The target is a KaiC domain-containing protein from Archaeoglobi.

Target sequence: MKLVKTGILPLDTQLGGGMPAGSVVSVFEEPGAGADVLSYHFTVEGATHGENVFYLATDDSSEEIREYINLYFDLDEAVWENITLLSLRASMQQEEGEKDAKDFLRKTIYDPIGGIKTILSHEEFERVVINNFTYFLANYPIEDVIALIDVLSNYAKRNQSVVMLLVTKGMFDPRTETTVKHYSDGVIELTLKEVENEVQRRLKVVKFKGILVPKAILRYELTDKGIKMESVMRVL

Starting minibinder sequence: MEEVIKEVEELEEKFEKHVLDSNIFYRLVFEIFKKRIYKAVKNGEDERARELLEKFREFVNAAVEAIKEAKRERQ

All structures and binding outcomes here are computed predictions; none comes from an experiment.

What happens when Leu28Thr puts a smaller, more polar side chain in the binder's second helix?

Result: The modelled interface improves greatly over the start. Leu28 lies against target Thr84, Leu86 and Ile119, whereas threonine keeps only Ile119. However, binder Val29 now reaches target Thr118, and binder Lys35 hydrogen-bonds to the backbone of target Glu81. Less bulk may let the helix settle more closely. This variant becomes the running best.

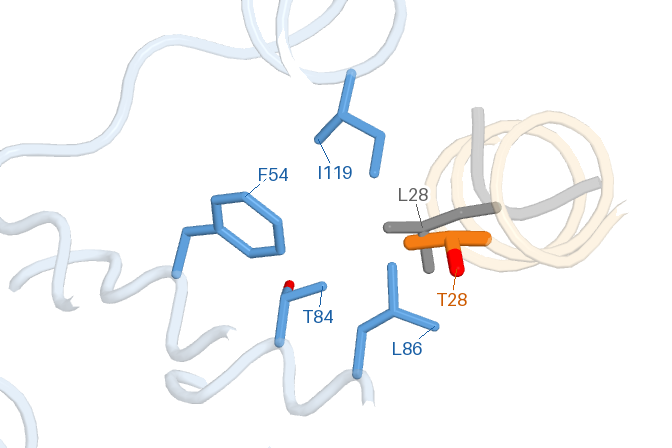
Leu28Thr, with the old side chain gray, the new one orange, and target Phe54, Thr84, Leu86 and Ile119 blue. These views use one predicted model apiece and draw its polar contacts as dashes; some don't hold up in repeat predictions, and the text doesn't count them.

How does Phe25Tyr + Val29His, in the same helix, compare with the running best?

Result: Predicted binding is much weaker. Beforehand, Phe25 nestles among target Leu86, Leu88, Tyr110, Pro112, Gly115 and Ile119, while Val29 meets target Thr118, Ile119 and His122. The variant cannot be placed reliably, so its contacts are unknown. Larger, more polar groups may suit this mostly nonpolar surface poorly, but neither change is isolated. Both are dropped.

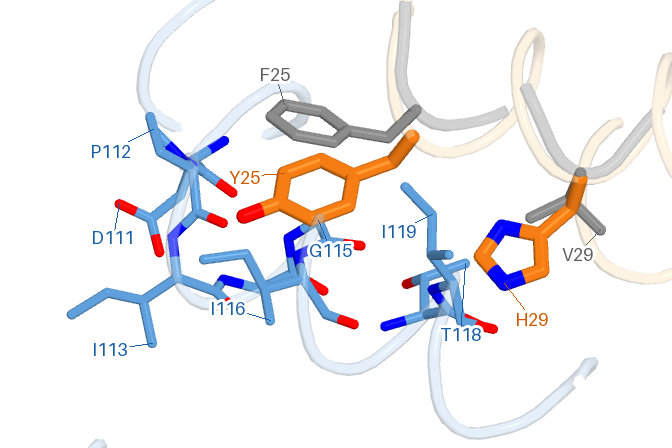
Phe25Tyr + Val29His overlaid on the earlier pose, with target residues including Pro112, Gly115, Thr118 and Ile119.

What is the effect of Arg36Lys + Phe59Tyr, in the binder's second and third helices?

Result: Expected affinity is about the same. Lysine preserves arginine's positive charge, packing and salt bridge with target Glu123. Tyr59 only grazes target His122, against which Phe59 rests, and binder Tyr26 loses target Thr118. The pair is not kept.

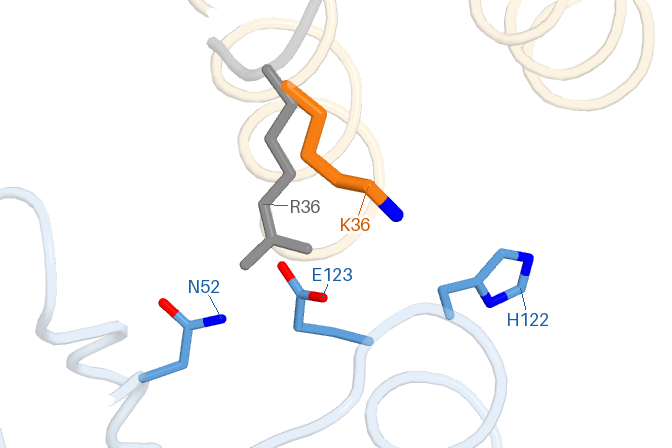
Arg36Lys beside target Asn52, His122 and Glu123.

How does the binder fare with Phe25Tyr alone?

Result: The change is computed to be strongly unfavorable. With its added hydroxyl, the ring keeps target Leu86, Leu88 and Gly115 but trades Tyr110, Pro112 and Ile119 for Ile109. Binder Ile24 loses target Leu88 and binder Val29 loses target Thr118, while binder Ala70 gains target Phe104 and Leu105. This suggests that this version of the binder shifts to accommodate tyrosine. Phe25 stays.

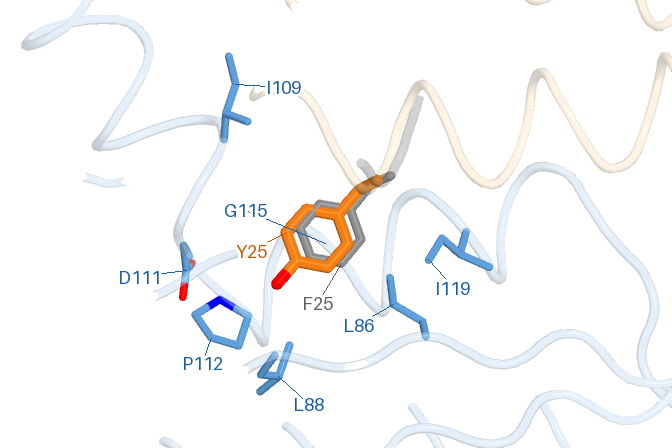
Phe25Tyr among target residues including Leu86, Leu88, Ile109, Pro112 and Ile119.

What follows from Asp21Ser + Arg36Lys, which alters a binder loop and the helix after it?

Result: The pair is expected to enhance affinity. Neither aspartate nor serine at 21 holds a lasting target contact, and Lys36 retains the salt bridge to target Glu123. Binder Val19 and Leu20 gain target Lys102 and Ile109, respectively, while binder Tyr26 and Phe59 lose target Thr118 and His122. Since Arg36Lys also appears in a neutral pair, the loop may contribute, though neither change is tested alone. Both join the running best.

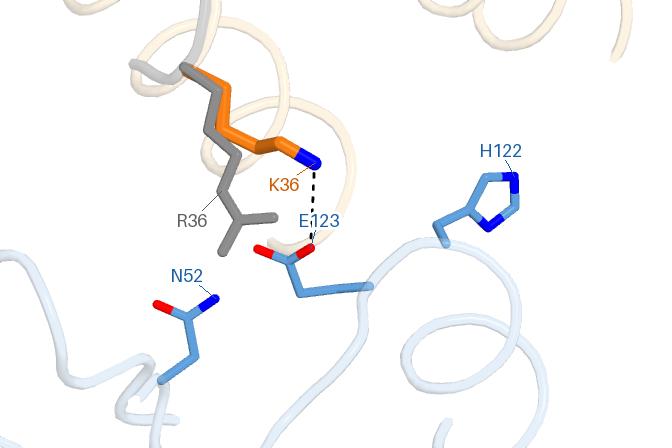
Arg36Lys with target Asn52, His122 and Glu123.

With Ser21 and Lys36 in the binder, what does Phe25Tyr do?

Result: Predicted binding is essentially unchanged. The ring keeps target Leu86, Leu88, Pro112 and Gly115 but leaves Tyr110 and Asp111. The binder's new loop contacts disappear, while its Tyr26, Lys35 and Phe59 pick up packing with target Thr118, Glu81 and His122, respectively. The cost of the hydroxyl apparently depends on the rest of the binder. The running best keeps Phe25.

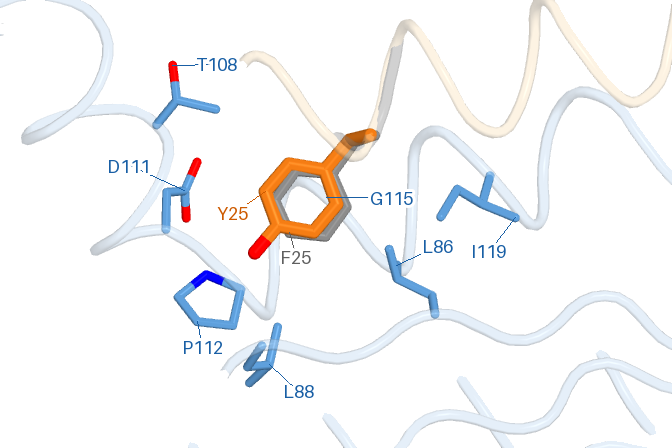
Phe25Tyr with nearby target residues including Leu86, Leu88, Asp111, Pro112 and Gly115.

What about a hydroxyl farther along the binder's second helix, through Phe33Tyr?

Result: The modelled interface improves. Phe33 leans on target His122, and tyrosine preserves that contact while adding a hydrogen bond to the same residue. Histidine offers both a flat ring and polar atoms, which plausibly explains the preference. Binder Tyr26, Lys36 and Phe59 also regain packing with target Thr118, Glu123 and His122, respectively, although the contacts of binder Val19 and Leu20 lapse. Tyr33 is carried forward.

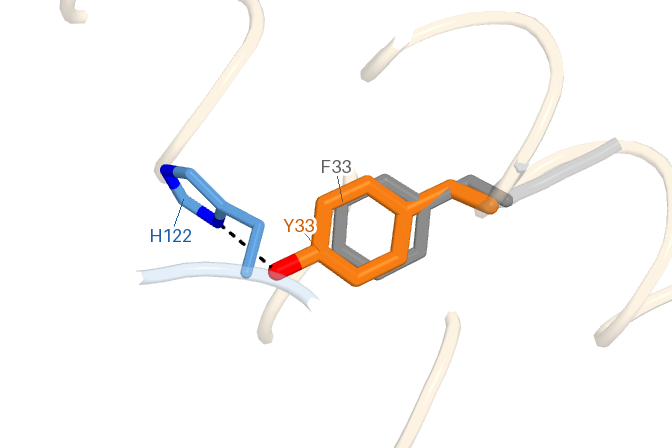
Phe33Tyr next to target His122.

How does Lys36Ile, placing a branched hydrocarbon in that helix, affect the design?

Result: It is expected to reduce affinity sharply. Lysine lies along target Glu123 and pairs with its negative charge, whereas isoleucine hardly reaches it and cannot form a salt bridge. Binder Phe25 also loses target Ile119, and binder Tyr26 loses target Thr118. The missing charge pair is a likely cause, and Lys36 stays.

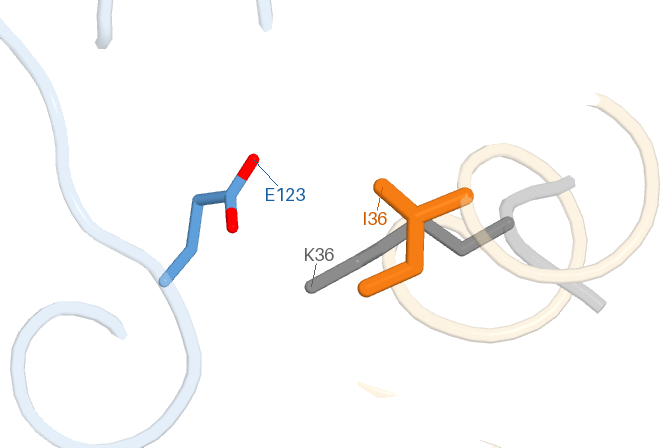
Lys36Ile beside target Glu123.

One turn earlier in the binder helix, what comes of Ile32Glu?

Result: The modelled interface deteriorates markedly. Both side chains touch target Glu123, but glutamate brings a negative charge close to another. Binder Ile24 loses target Leu86 and Leu88, and binder Lys35 loses its hydrogen bond to target Glu81. Repulsion probably unsettles the helix well beyond the changed position. The change is discarded.

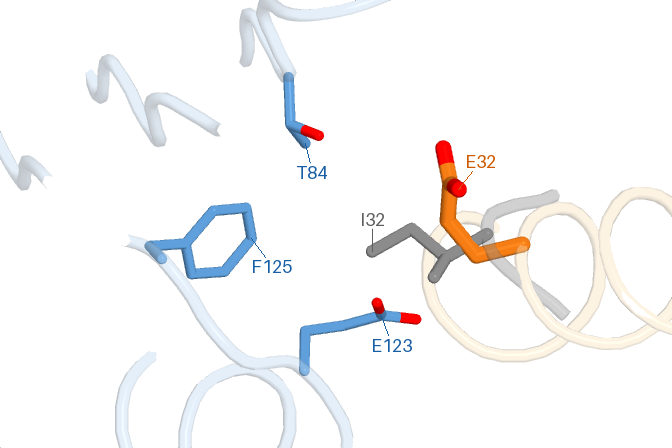
Ile32Glu with target Thr84, Glu123 and Phe125.

What does Arg74Ala do near the end of the binder's third helix?

Result: The change is computed to be neutral. Arginine touches target Phe104, while alanine has no stable partner; elsewhere, binder Phe25 gains target Asp111. The peripheral contact seems to contribute little. Arg74 remains in the running best.

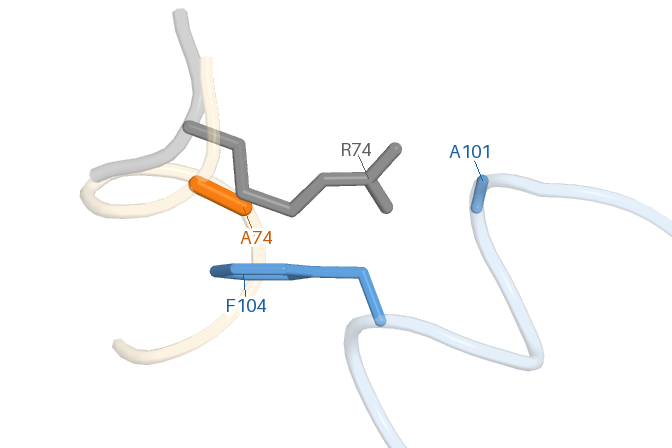
Arg74Ala near target Ala101 and Phe104.

How does the binder respond to Ala66Val, a larger nonpolar residue in its third helix?

Result: Predicted binding stays about level. Neither residue engages the target consistently, so the extra carbons apparently find nothing useful to cover. Binder Leu20 gains target Ile109 as binder Tyr26 loses target Thr118. Valine is not adopted.

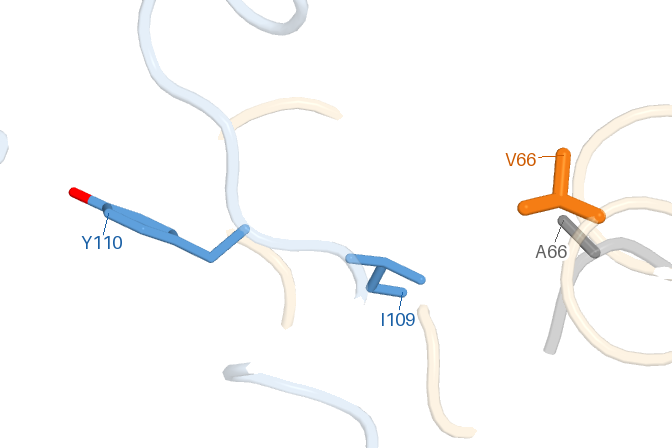
Ala66Val with target Ile109 and Tyr110.

Where does Ser22Glu + Ala63Leu, in the binder's loop and third helix, leave the design?

Result: The modelled interface is about as good as before. Ser22 brushes target Ser91 and Gln94, while Glu22 brushes target Lys102 and Arg106 without forming a salt bridge, despite their opposite charge. Binder position 63 has no persistent target contact in either form. Neither change is kept.

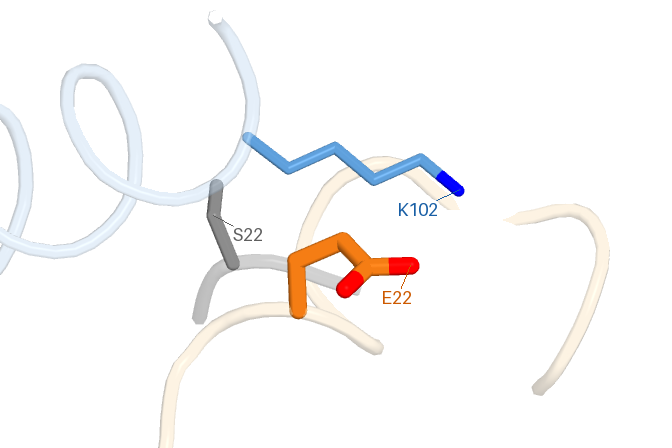
Ser22Glu near target Lys102, with the old binder superimposed on the new pose.

What happens when Tyr26Phe removes a hydroxyl from the binder's second helix?

Result: Little difference in affinity is expected. Tyrosine rests on target Thr118, whereas phenylalanine meets target Ile109 and Tyr110, and binder Phe25 adds target Asp111. One set of contacts may simply compensate for the other. Tyr26 stays.

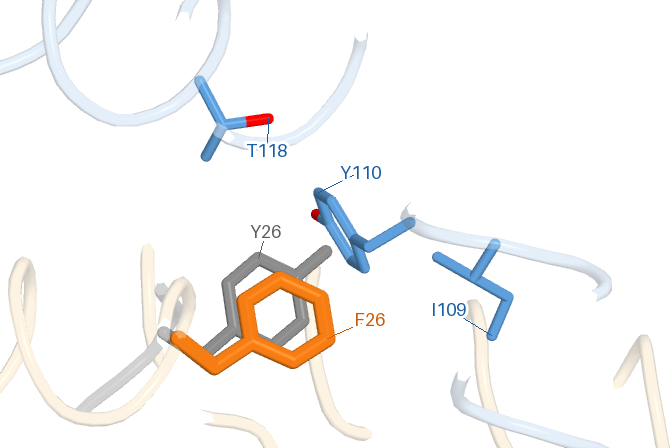
Tyr26Phe with target Ile109, Tyr110 and Thr118.

What is the effect of Leu20Gly, which removes a side chain from the binder's loop?

Result: Predicted binding is stronger. Leucine only skims target Leu105, glycine has no regular partner, and binder Arg74 loses target Phe104, so the contacts do not explain the gain. Glycine permits backbone shapes that other residues resist and might relax the loop, but that is conjecture. Gly20 enters the running best.

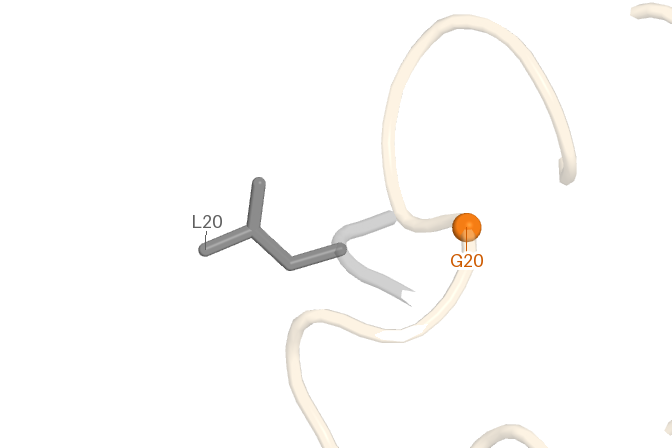
Leu20Gly, with the old binder superimposed on the new pose and no target residue close enough to draw.

How does the charge reversal Glu7Lys in the binder's first helix fare?

Result: It is computed to make no real difference. Neither side chain has a steady contact with the target, which suggests that charge at this distance from the interface matters little. Glu7 is retained.

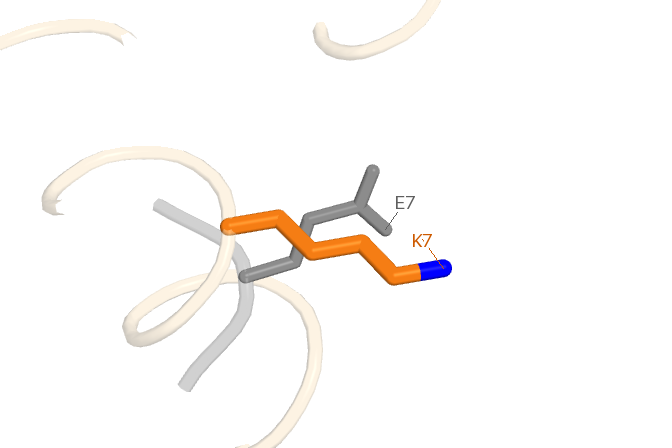
Glu7Lys, with no target residue near enough to show.

What does Lys36Val do in the binder's second helix?

Result: The change is computed to be unfavorable. Short, uncharged valine scarcely meets target Glu123, giving up lysine's packing and salt bridge. Together with the isoleucine variant, this points to a need for reach and positive charge here. The running best keeps Lys36.

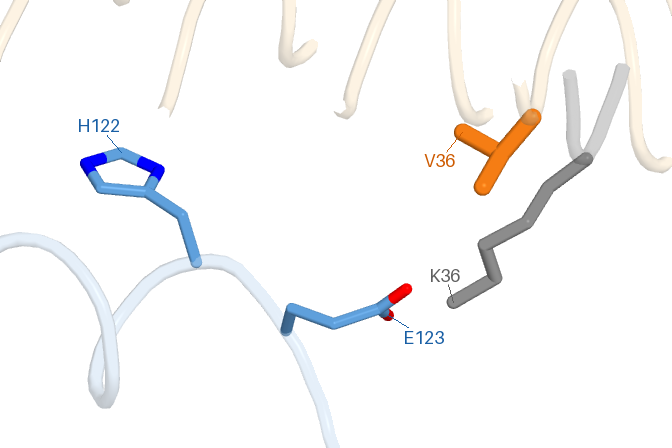
Lys36Val beside target His122 and Glu123.

Now that the binder also carries Tyr33 and Gly20, how does Phe25Tyr compare?

Result: Expected affinity holds about steady. Tyrosine retains target Leu86, Leu88, Pro112, Gly115 and Ile119, exchanging Tyr110 for Asp111. The site appears able to accept the hydroxyl in this setting, with most packing intact, but offers no evident reward for it. Phe25 remains.

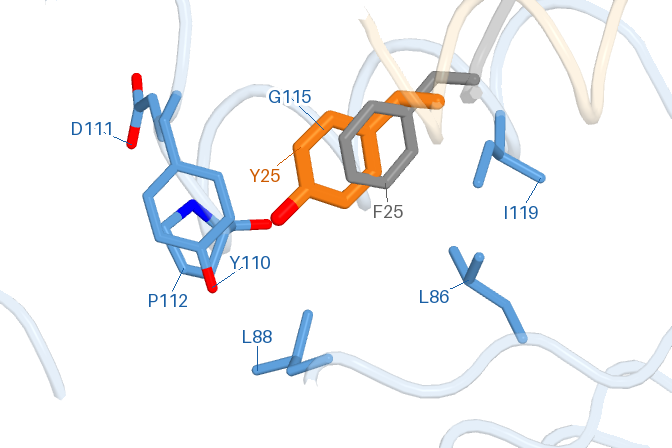
Phe25Tyr surrounded by target Leu86, Leu88, Tyr110, Asp111, Pro112, Gly115 and Ile119.

What comes of Ala70Gly in the binder's third helix?

Result: Predicted binding is much the same. Alanine's methyl group touches target Ile109, and glycine gives up that contact. As with binder Arg74, this part of the helix seems to bear little of the load. The change is not carried forward.

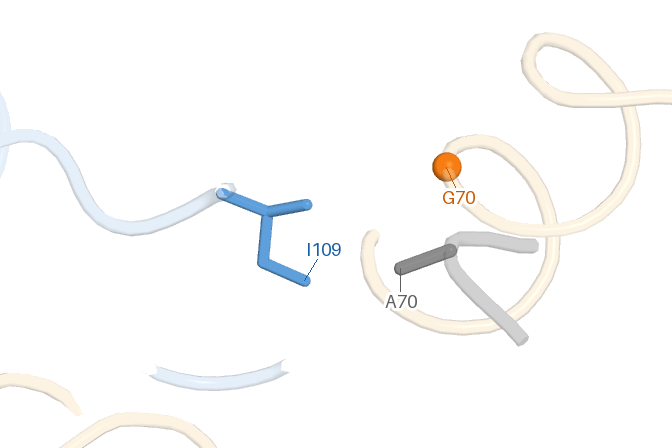
Ala70Gly next to target Ile109.

The best design overall carries Leu20Gly + Asp21Ser + Leu28Thr + Phe33Tyr + Arg36Lys. Its predicted binding is far stronger than that of the start, and its interface is modelled with confidence.

Final sequence: MEEVIKEVEELEEKFEKHVGSSNIFYRTVFEIYKKKIYKAVKNGEDERARELLEKFREFVNAAVEAIKEAKRERQ

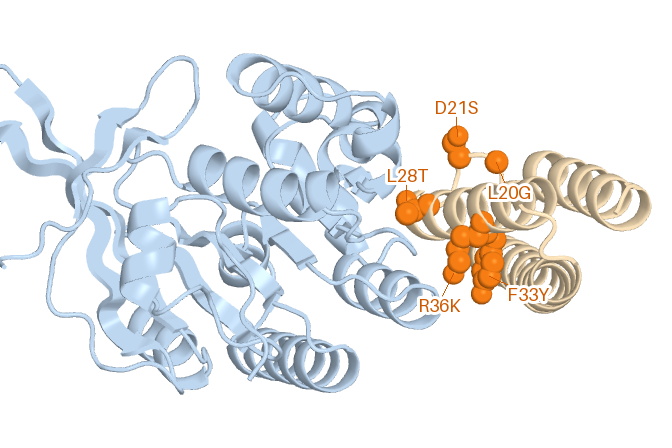
The final complex, with the target pale blue, the binder pale orange, and side chains that differ from the start as orange spheres.

The predictions favor an interface carried by the binder's second helix. At one end, nonpolar Ile24 and Phe25 cover the target patch around Leu86, Leu88 and Tyr110, with the ring extending to target Pro112, Gly115 and Ile119. Phenylalanine is the safer choice at binder position 25, since tyrosine ranges from neutral to strongly unfavorable. In the middle, compact Thr28 and Val29 fit against target Ile119, with threonine much preferred to leucine. Farther along, binder Tyr33 offers a ring and a hydrogen bond to target His122, which binder Phe59 also touches, and binder Lys35 bonds to the backbone of target Glu81.

Beside target Glu123, the predictions favor an uncharged residue such as isoleucine at binder position 32 and a long, positive side chain at 36. They also favor the binder loop containing Gly20 and Ser21, for reasons the contacts leave open, and are largely indifferent to the changes tried in the first and third helices. They argue against a negative charge at binder position 32, a branched hydrocarbon at 36, and tyrosine at 25 combined with histidine at 29.